User: The target is a DUF1127 domain-containing protein from Sedimentitalea.

Target sequence: MTHALTLPFEGLGLVHRLIAGFKAAQARRAAFNRAYAELQMLSDRELMEFGLHRSDLVDLARDQAEQA

Starting antibody Fv, with heavy (HC) and light (LC) chains each numbered sequentially: VH: QVQLVQSGAEVKKPGASVKVSCKASGYTSNRDLISWVRQAPGQGIEWMGWIRLKKPITNYAQKVQGRVTMTTDRSTSTAYMDLRSLRSDDTAVYYCARPTPKYVGLSEGIVNEWVWGQGTTVTVSS VL: DVVMTQSPLSLPVTLGQPASISCRSSQSLLRSSGHNSLNWFQQRPGQSPRRLIYKASNRDSGVPDRFSGSGSGTDFTLKISRVEAEDVGFYYCMQSIDGPATFGGGTKVEIK

Folding the sequences together gives this model.
């Protein structure tokens, strides 16, 4: 007379997926913040040598973070 | 990865015009440039100009100023180079190339990543 | 525009021997970051150009270590320590410091 699936197995699988998703999001955020802070240290003159404005730095930081 | 695919070979008479296309497949960004160069038979590379892929900003080499127009189609990520009043010395392989700035860390900073199209042969003959 | 001057125009070499190509710019390629905006490209017969060296001395991905770049400011050198048959083709320096990118006139490397 055992009708129920145990919630611990479903809950454990769901929790495992949430933890993995949180870790991945955290890693991307950390990589973005690091790259963005480093890029902000460059002068406007240095950026212009590559045809960049400070508004482009978000894109460069995002590109690097997508590798994490 | 990004690839650049160019339109096919063209044979033209002097005085005509040619329009070469360069389609970027894969991810592109607002900062991408499409640079155009040509290489006549047995000669080195000659720069012709560049255009921002997603913005209508151009810069042309003085030698072709007035004869060249570079445009883009944002919806298809395609750049075009239109060269008018063709002469026999415009016979060359025309390449598009994409320098993309990338951040690679504090030690090396920003570098350009280069991708080249396969080339388009344009022959101008009587 | 920045003028790039290469020498020699033609470089016949014996297989297995070193080769050296010079590139000079009309103005300094040294950025305020301390890096030089000088690239070396290889164009094998019938192929599109391929980058070998960026920032004057850094090998691009997949480039054999027999290729090396050196120099700073206005004078730069590409060296091939031991030339192989696959190294035949044209070599170009290119500046990206200011304005439109410009190329040197090229050096044809061929086996004697």
């Amino acid at each position: 007379m055992t009708h129920a699936l145990t919630l611990p197995f479903e809950g454990l699988g769901l929790v495992h997926r949430l933890i993995a998703g949180f870790k991945a999001a955290q890693a991307r955020r950390a990589a973005f913040n690091r790259a963005y802070a480093e890029l902000q240290m460059l002068s406007d003159r240095e950026l212009m040598e590559f045809g960049l404005h400070r508004s482009d730095l978000v894109d460069l930081a995002r590109d690097q973070a997508e590798q994490a | 990865q990004v690839q650049l695919v160019q339109s096919g070979a063209e044979v033209k008479k002097p005085g005509a015009s040619v329009k070469v296309s360069c389609k970027a497949s894969g991810y592109t960004s607002n900062r991408d440039l499409i640079s155009w160069v040509r290489q006549a038979p047995g000669q080195g590379i000659e720069w012709m100009g560049w255009i921002r892929l997603k913005k209508p900003i151009t810069n042309y080499a003085q030698k072709v100023q007035g004869r060249v127009t570079m445009t883009t189609d944002r919806s298809t990520s395609t750049a075009y180079m239109d060269l008018r009043s063709l002469r026999s010395d415009d016979t060359a392989v025309y390449y598009c190339a994409r320098p993309t700035p990338k951040y690679v860390g504090l030690s090396e900073g920003i570098v350009n990543e280069w991708v080249w199209g396969q080339g388009t042969t344009v022959t101008v003959s009587s | 525009d920045v003028v790039m001057t290469q020498s020699p125009l033609s470089l016949p070499v014996t297989l297995g021997q070193p080769a050296s190509i010079s590139c000079r710019s009309s103005q300094s390629l040294l950025r305020s970051s301390g890096h030089n905006s000088l690239n070396w490209f290889q164009q094998r017969p019938g192929q599109s150009p391929r980058r070998l060296i960026y920032k004057a001395s850094n090998r691009d991905s997949g480039v054999p270590d027999r290729f090396s770049g050196s120099g700073s400011g206005t004078d730069f050198t590409l060296k091939i320590s031991r030339v192989e048959a696959e190294d035949v083709g044209f070599y170009y320096c290119m500046q990206s410091i200011d304005g439109p990118a410009t190329f040197g006139g090229g050096t044809k490397v061929e086996i004697k």

Reply: All structures and binding effects here are computed, not measured.

User: Does combining HC p.Gly105Asn, LC p.Ser32Phe and LC p.Ser33Ala do anything to binding?

Reply: Not really, it is predicted to be neutral, so the start remains the working design. LC Phe32 settles against target Arg45, and LC Ala33 against target Glu46. HC Val104 gains a backbone hydrogen bond to target Gln64, but HC Arg31 loses its contacts with target Leu60 and Asp63. These changes may cancel out.

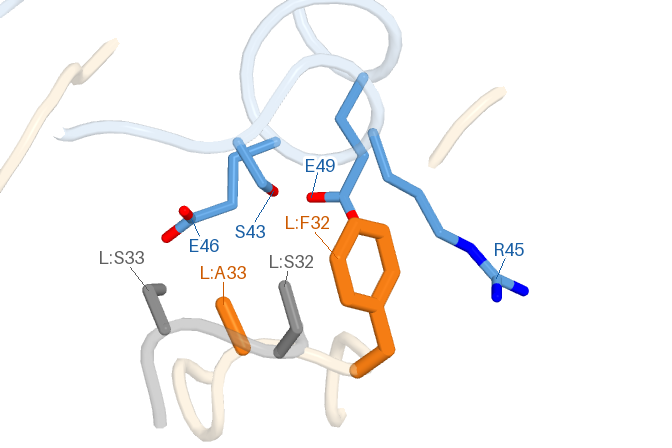
LC p.Ser32Phe and p.Ser33Ala near target Arg45, Glu46 and Glu49, with old side chains gray, new ones orange and target residues blue. In every panel, a dashed line is a polar contact in that particular model; some don't hold up in repeat predictions, and the text doesn't count them.

User: What are HC p.Tyr103Leu, HC p.Val104Tyr and LC p.Arg31Asn likely to do together?

Reply: Likely diminish binding greatly. In the working design, HC Tyr103 lies against target Ala35, Leu39, Leu60 and Gln64 and hydrogen-bonds to Glu38, while LC Arg31 forms a salt bridge with target Glu49. The mutant cannot be placed reliably, and no single replacement can be blamed.

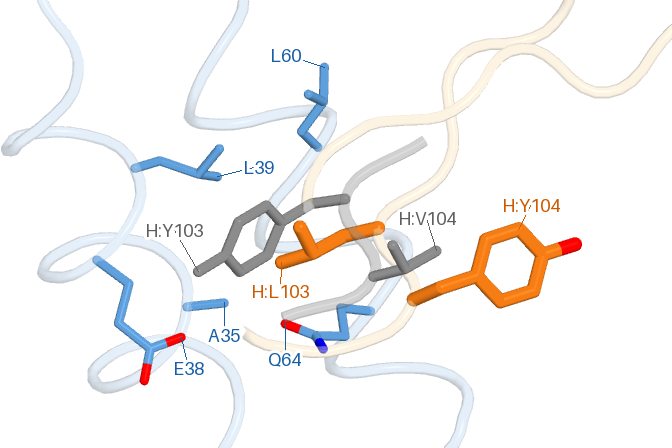
HC p.Tyr103Leu and p.Val104Tyr laid onto the earlier pose, near target Glu38, Leu39 and Gln64.

User: Do HC p.Lys102Arg, HC p.Asn112Ser and LC p.Ser96Gly make a gain-of-affinity mutant?

Reply: Yes, predicted affinity improves, and this becomes the working design. The new residues only graze the target, but LC Ser33 and LC Ser37 gain hydrogen bonds to target Glu46 and Glu49, respectively. The trio may let the light chain sit better against these acidic residues.

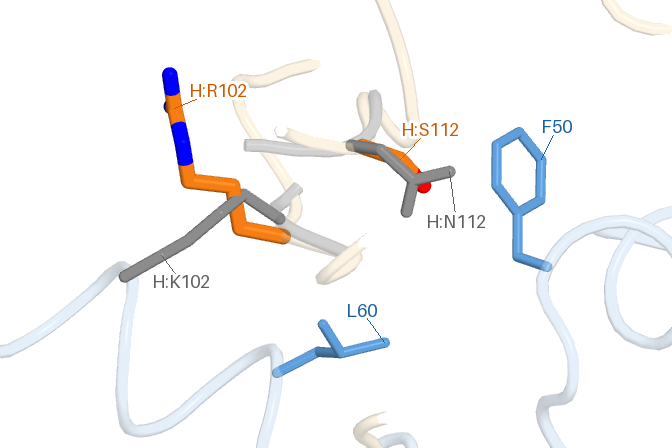
HC p.Asn112Ser and p.Lys102Arg with target Phe50 and Leu60.

User: After HC p.Ile57Leu, does binding go down?

Reply: No, it is predicted to stay level, and the replacement is not kept. Leucine rests against target His53, which isoleucine only brushes, but the closer contact seems to add little.

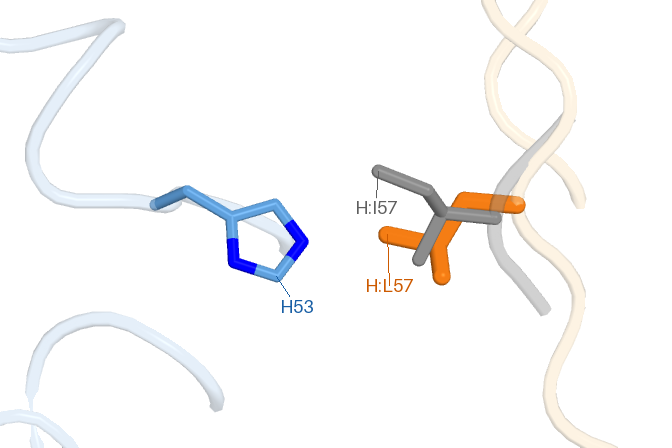
HC p.Ile57Leu beside target His53.

User: I'm deciding whether to order HC p.Ile110Trp. Does it bind better or worse than the working design?

Reply: Far worse; predicted binding drops sharply. HC Ile110 fits among target Leu39, Leu42, Phe50 and Leu52, a hydrophobic patch suited to a branched aliphatic side chain. Tryptophan is probably too bulky, though the mutant has no dependable pose to confirm that.

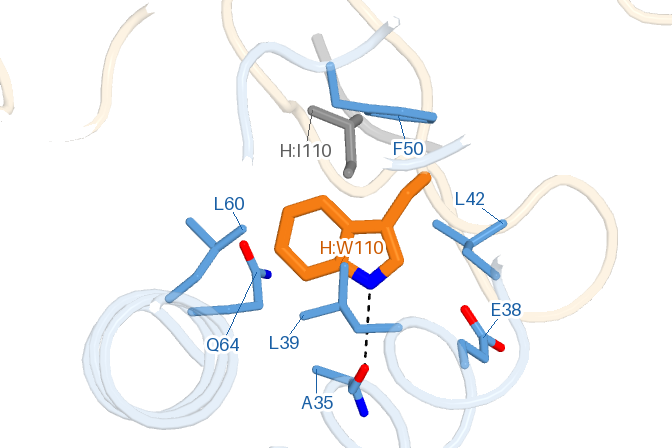
HC p.Ile110Trp among target Leu39, Leu42, Phe50 and Leu60.

User: Does LC p.Gly96His do anything to binding at all?

Reply: Yes, it is predicted to weaken it greatly. Glycine only skims target Glu49, whereas histidine presses against target Phe50. Meanwhile, LC Arg31 and LC Ser33 lose their hold on target Glu46, and HC Arg31 leaves target Leu52. The ring may push the binder out of position.

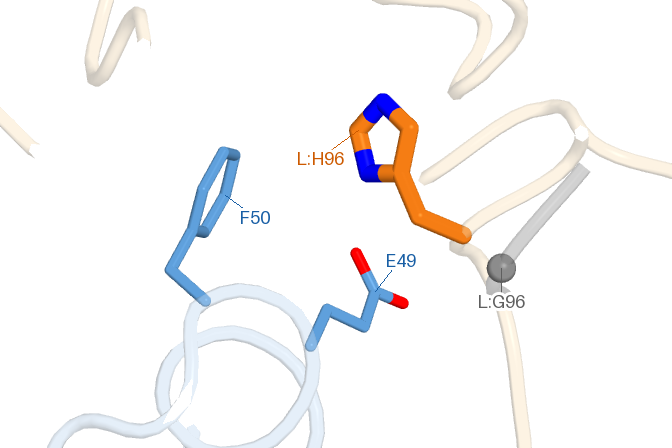
LC p.Gly96His near target Glu49 and Phe50.

User: What's HC p.Arg52Tyr likely to do to binding?

Reply: Likely diminish it severely. HC Arg52 hydrogen-bonds to the backbone of target Gly51 and forms a salt bridge with target Asp56. No trustworthy pose emerges for the mutant, but tyrosine's lack of positive charge is a plausible cause.

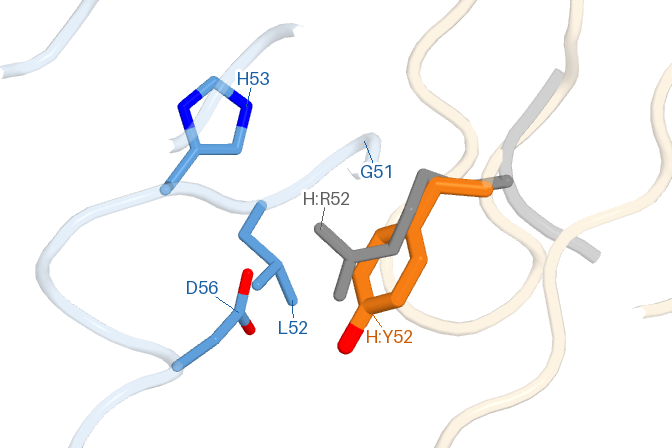
HC p.Arg52Tyr laid onto the earlier pose, near target Gly51 and Asp56.

User: Is HC p.Tyr103Leu alone a gain-of-affinity replacement?

Reply: No, it greatly reduces predicted affinity, and the mutant's placement is uncertain. Leucine is hydrophobic but lacks tyrosine's broad ring against target Ala35, Leu39 and Gln64, and its side chain cannot hydrogen-bond to target Glu38. This replacement could by itself account for the drop in the earlier triple mutant containing it.

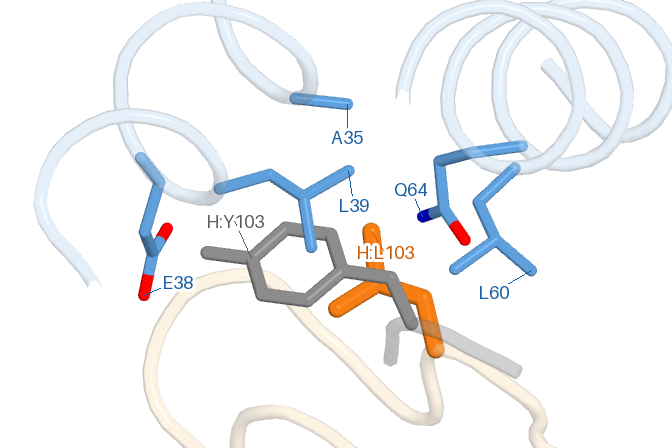
HC p.Tyr103Leu with target Ala35, Glu38, Leu39 and Gln64.

User: After LC p.Pro100Thr, does binding go down?

Reply: No, predicted binding goes up instead, and the replacement joins the working design. Neither residue makes lasting contact with the target. Elsewhere, HC Arg31 gains packing against target Asp56 and Asp59, and HC Trp50 against target Met48. Removing the rigid proline may let neighbouring loops adjust.

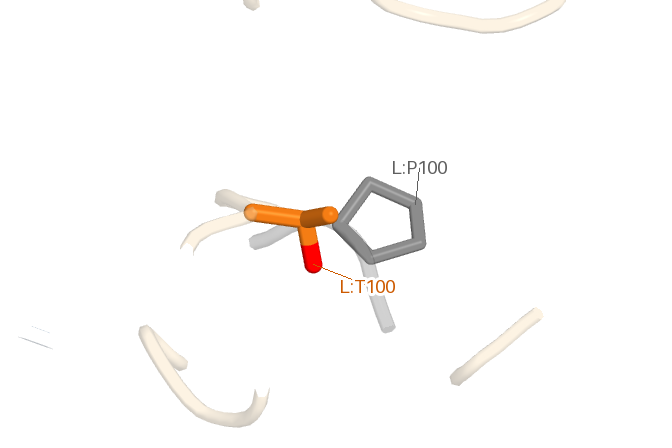
LC p.Pro100Thr, with no target residue close enough to draw.

User: If I order HC p.Arg52Tyr on this new working design, is binding better or worse?

Reply: Far worse; predicted binding drops steeply again. Here tyrosine lies against target His53 and hydrogen-bonds to Asp56, but arginine's salt bridge and its bond to target Gly51 are gone. HC Lys54 takes over from HC Lys55 in pairing with Asp56, apparently without making up the loss.

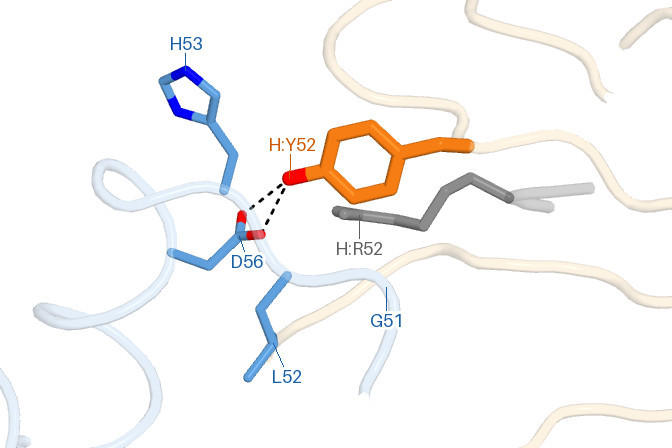
HC p.Arg52Tyr beside target Gly51, His53 and Asp56.

User: Does HC p.Pro99Leu do anything to binding?

Reply: Yes, it is predicted to strengthen it, and the working design takes it on. Neither proline nor leucine steadily touches the target, but HC Val104, in the same loop, gains a backbone hydrogen bond to target Gln64. That suggests an indirect effect through the shape of CDR-H3.

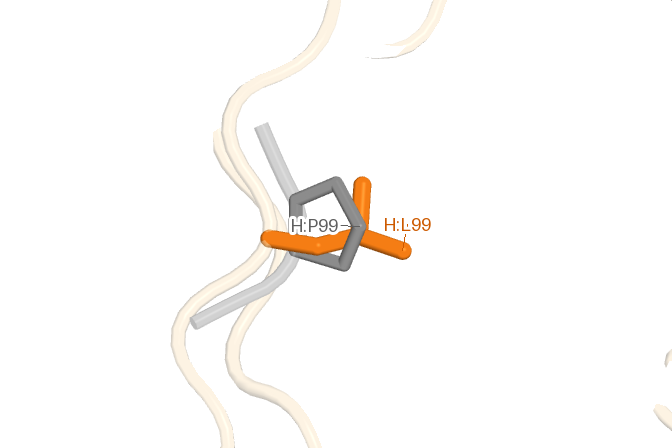
HC p.Pro99Leu, with no target residue near enough to show.

User: Do HC p.Arg31Ile, HC p.Tyr103Arg and LC p.Ile97Gly together gain affinity?

Reply: No, they reduce predicted affinity sharply. HC Ile31 still meets target Leu52 and Leu60 but cannot form the salt bridge to Asp63. HC Arg103 pairs with target Glu38, yet lacks tyrosine's contact with Leu60. Next to LC Gly97, LC Asp98 loses its packing against target Arg45. Each replacement's share of the loss is unclear.

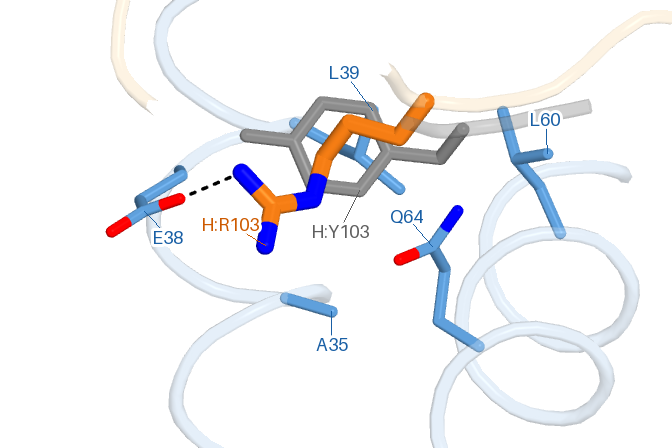
HC p.Tyr103Arg with target Glu38, Leu39, Leu60 and Gln64.

User: After HC p.Leu33Gly, HC p.Pro101Glu and LC p.Lys55Phe, does binding go down?

Reply: Yes, predicted binding falls a long way. HC Gly33 loses leucine's contact with target Gly51, and LC Phe55 has no stable target partner. HC Glu101 trades proline's contact with target Leu52 for Phe50, putting a charge against a hydrophobic surface. HC Arg52 and HC Lys55 also lose their salt bridges to target Asp56. Any of these may contribute.

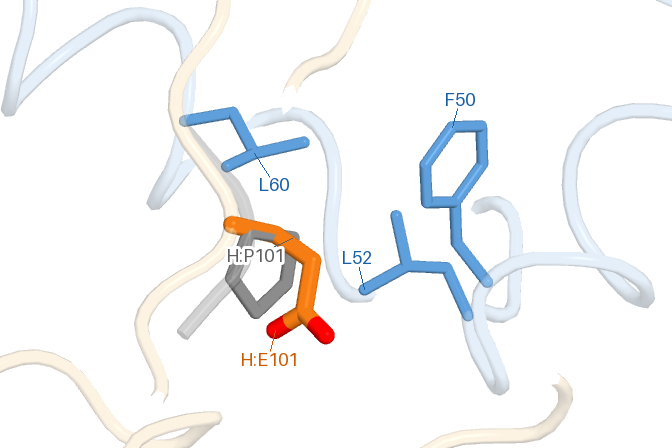
HC p.Pro101Glu near target Phe50, Leu52 and Leu60.

User: I'm considering ordering LC p.Ser33Asn. Is it better or worse than the working design?

Reply: Neither, predicted binding is about the same, so serine stays. Serine hydrogen-bonds to target Glu46, and asparagine keeps a link there through a backbone hydrogen bond and packing. HC Arg102 gains a salt bridge to target Asp63 while HC Leu33 leaves target Gly51, with no evident net benefit.

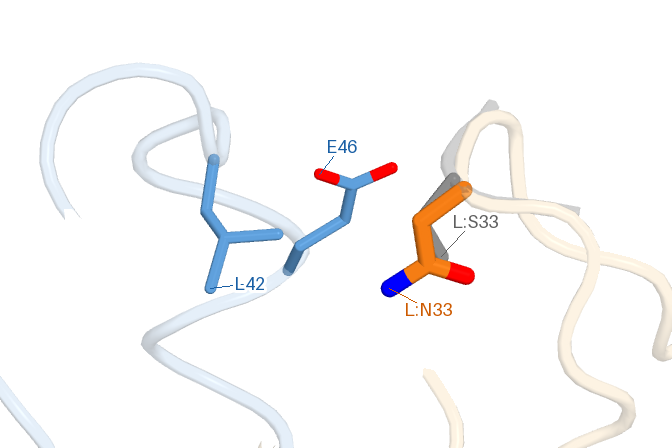
LC p.Ser33Asn near target Leu42 and Glu46.

User: Does HC p.Ile57Thr do anything to binding at all?

Reply: Not really, it is predicted to be neutral and is not kept. Threonine, like isoleucine, only brushes target His53. Since leucine is also neutral, this position seems tolerant.

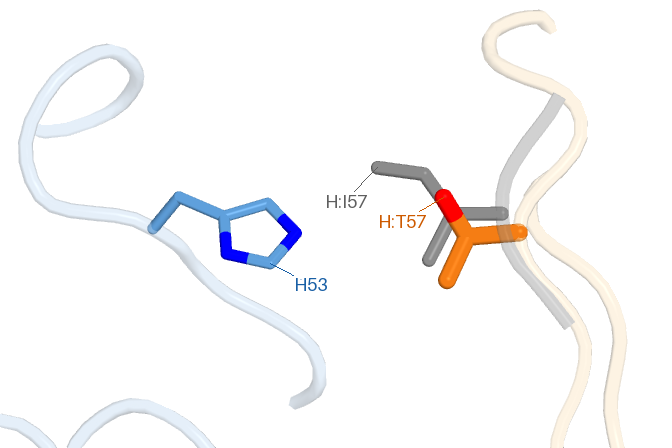
HC p.Ile57Thr beside target His53.

User: Which design is best overall, and what does this target want from a binder?

Reply: The best carries HC p.Pro99Leu, p.Lys102Arg and p.Asn112Ser with LC p.Ser96Gly and p.Pro100Thr. It is predicted to bind far better than the start, with a confidently modelled interface.

Final sequence: VH: QVQLVQSGAEVKKPGASVKVSCKASGYTSNRDLISWVRQAPGQGIEWMGWIRLKKPITNYAQKVQGRVTMTTDRSTSTAYMDLRSLRSDDTAVYYCARLTPRYVGLSEGIVSEWVWGQGTTVTVSS VL: DVVMTQSPLSLPVTLGQPASISCRSSQSLLRSSGHNSLNWFQQRPGQSPRRLIYKASNRDSGVPDRFSGSGSGTDFTLKISRVEAEDVGFYYCMQGIDGTATFGGGTKVEIK

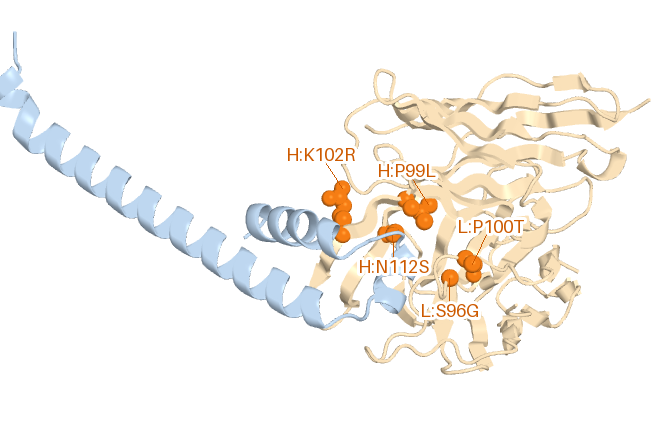
The final complex, with the target pale blue, the binder pale orange and side chains that differ from the start as orange spheres.

The predictions favor a hydrophobic centre surrounded by partners for the target's acidic residues. That means a moderately sized aliphatic side chain, HC Ile110, against target Leu39, Leu42, Phe50, Leu52 and Leu60. It also means an aromatic residue, HC Tyr103, that packs broadly and hydrogen-bonds to target Glu38, and a positive hydrogen-bond donor, HC Arg52, for target Asp56 and the Gly51 backbone.

Around these, HC Arg31 and HC Lys55 pair with target Asp63 and Asp56, LC Ser33 and LC Ser37 bond to target Glu46 and Glu49, and LC Asp98 pairs with target Arg45, though their individual importance is less certain.

The predictions also favor leucine at HC 99 and threonine at LC 100 over proline, although neither steadily touches the target. They disfavor tryptophan at HC 110, histidine at LC 96, leucine at HC 103 and tyrosine at HC 52, even where the new side chain makes contacts of its own.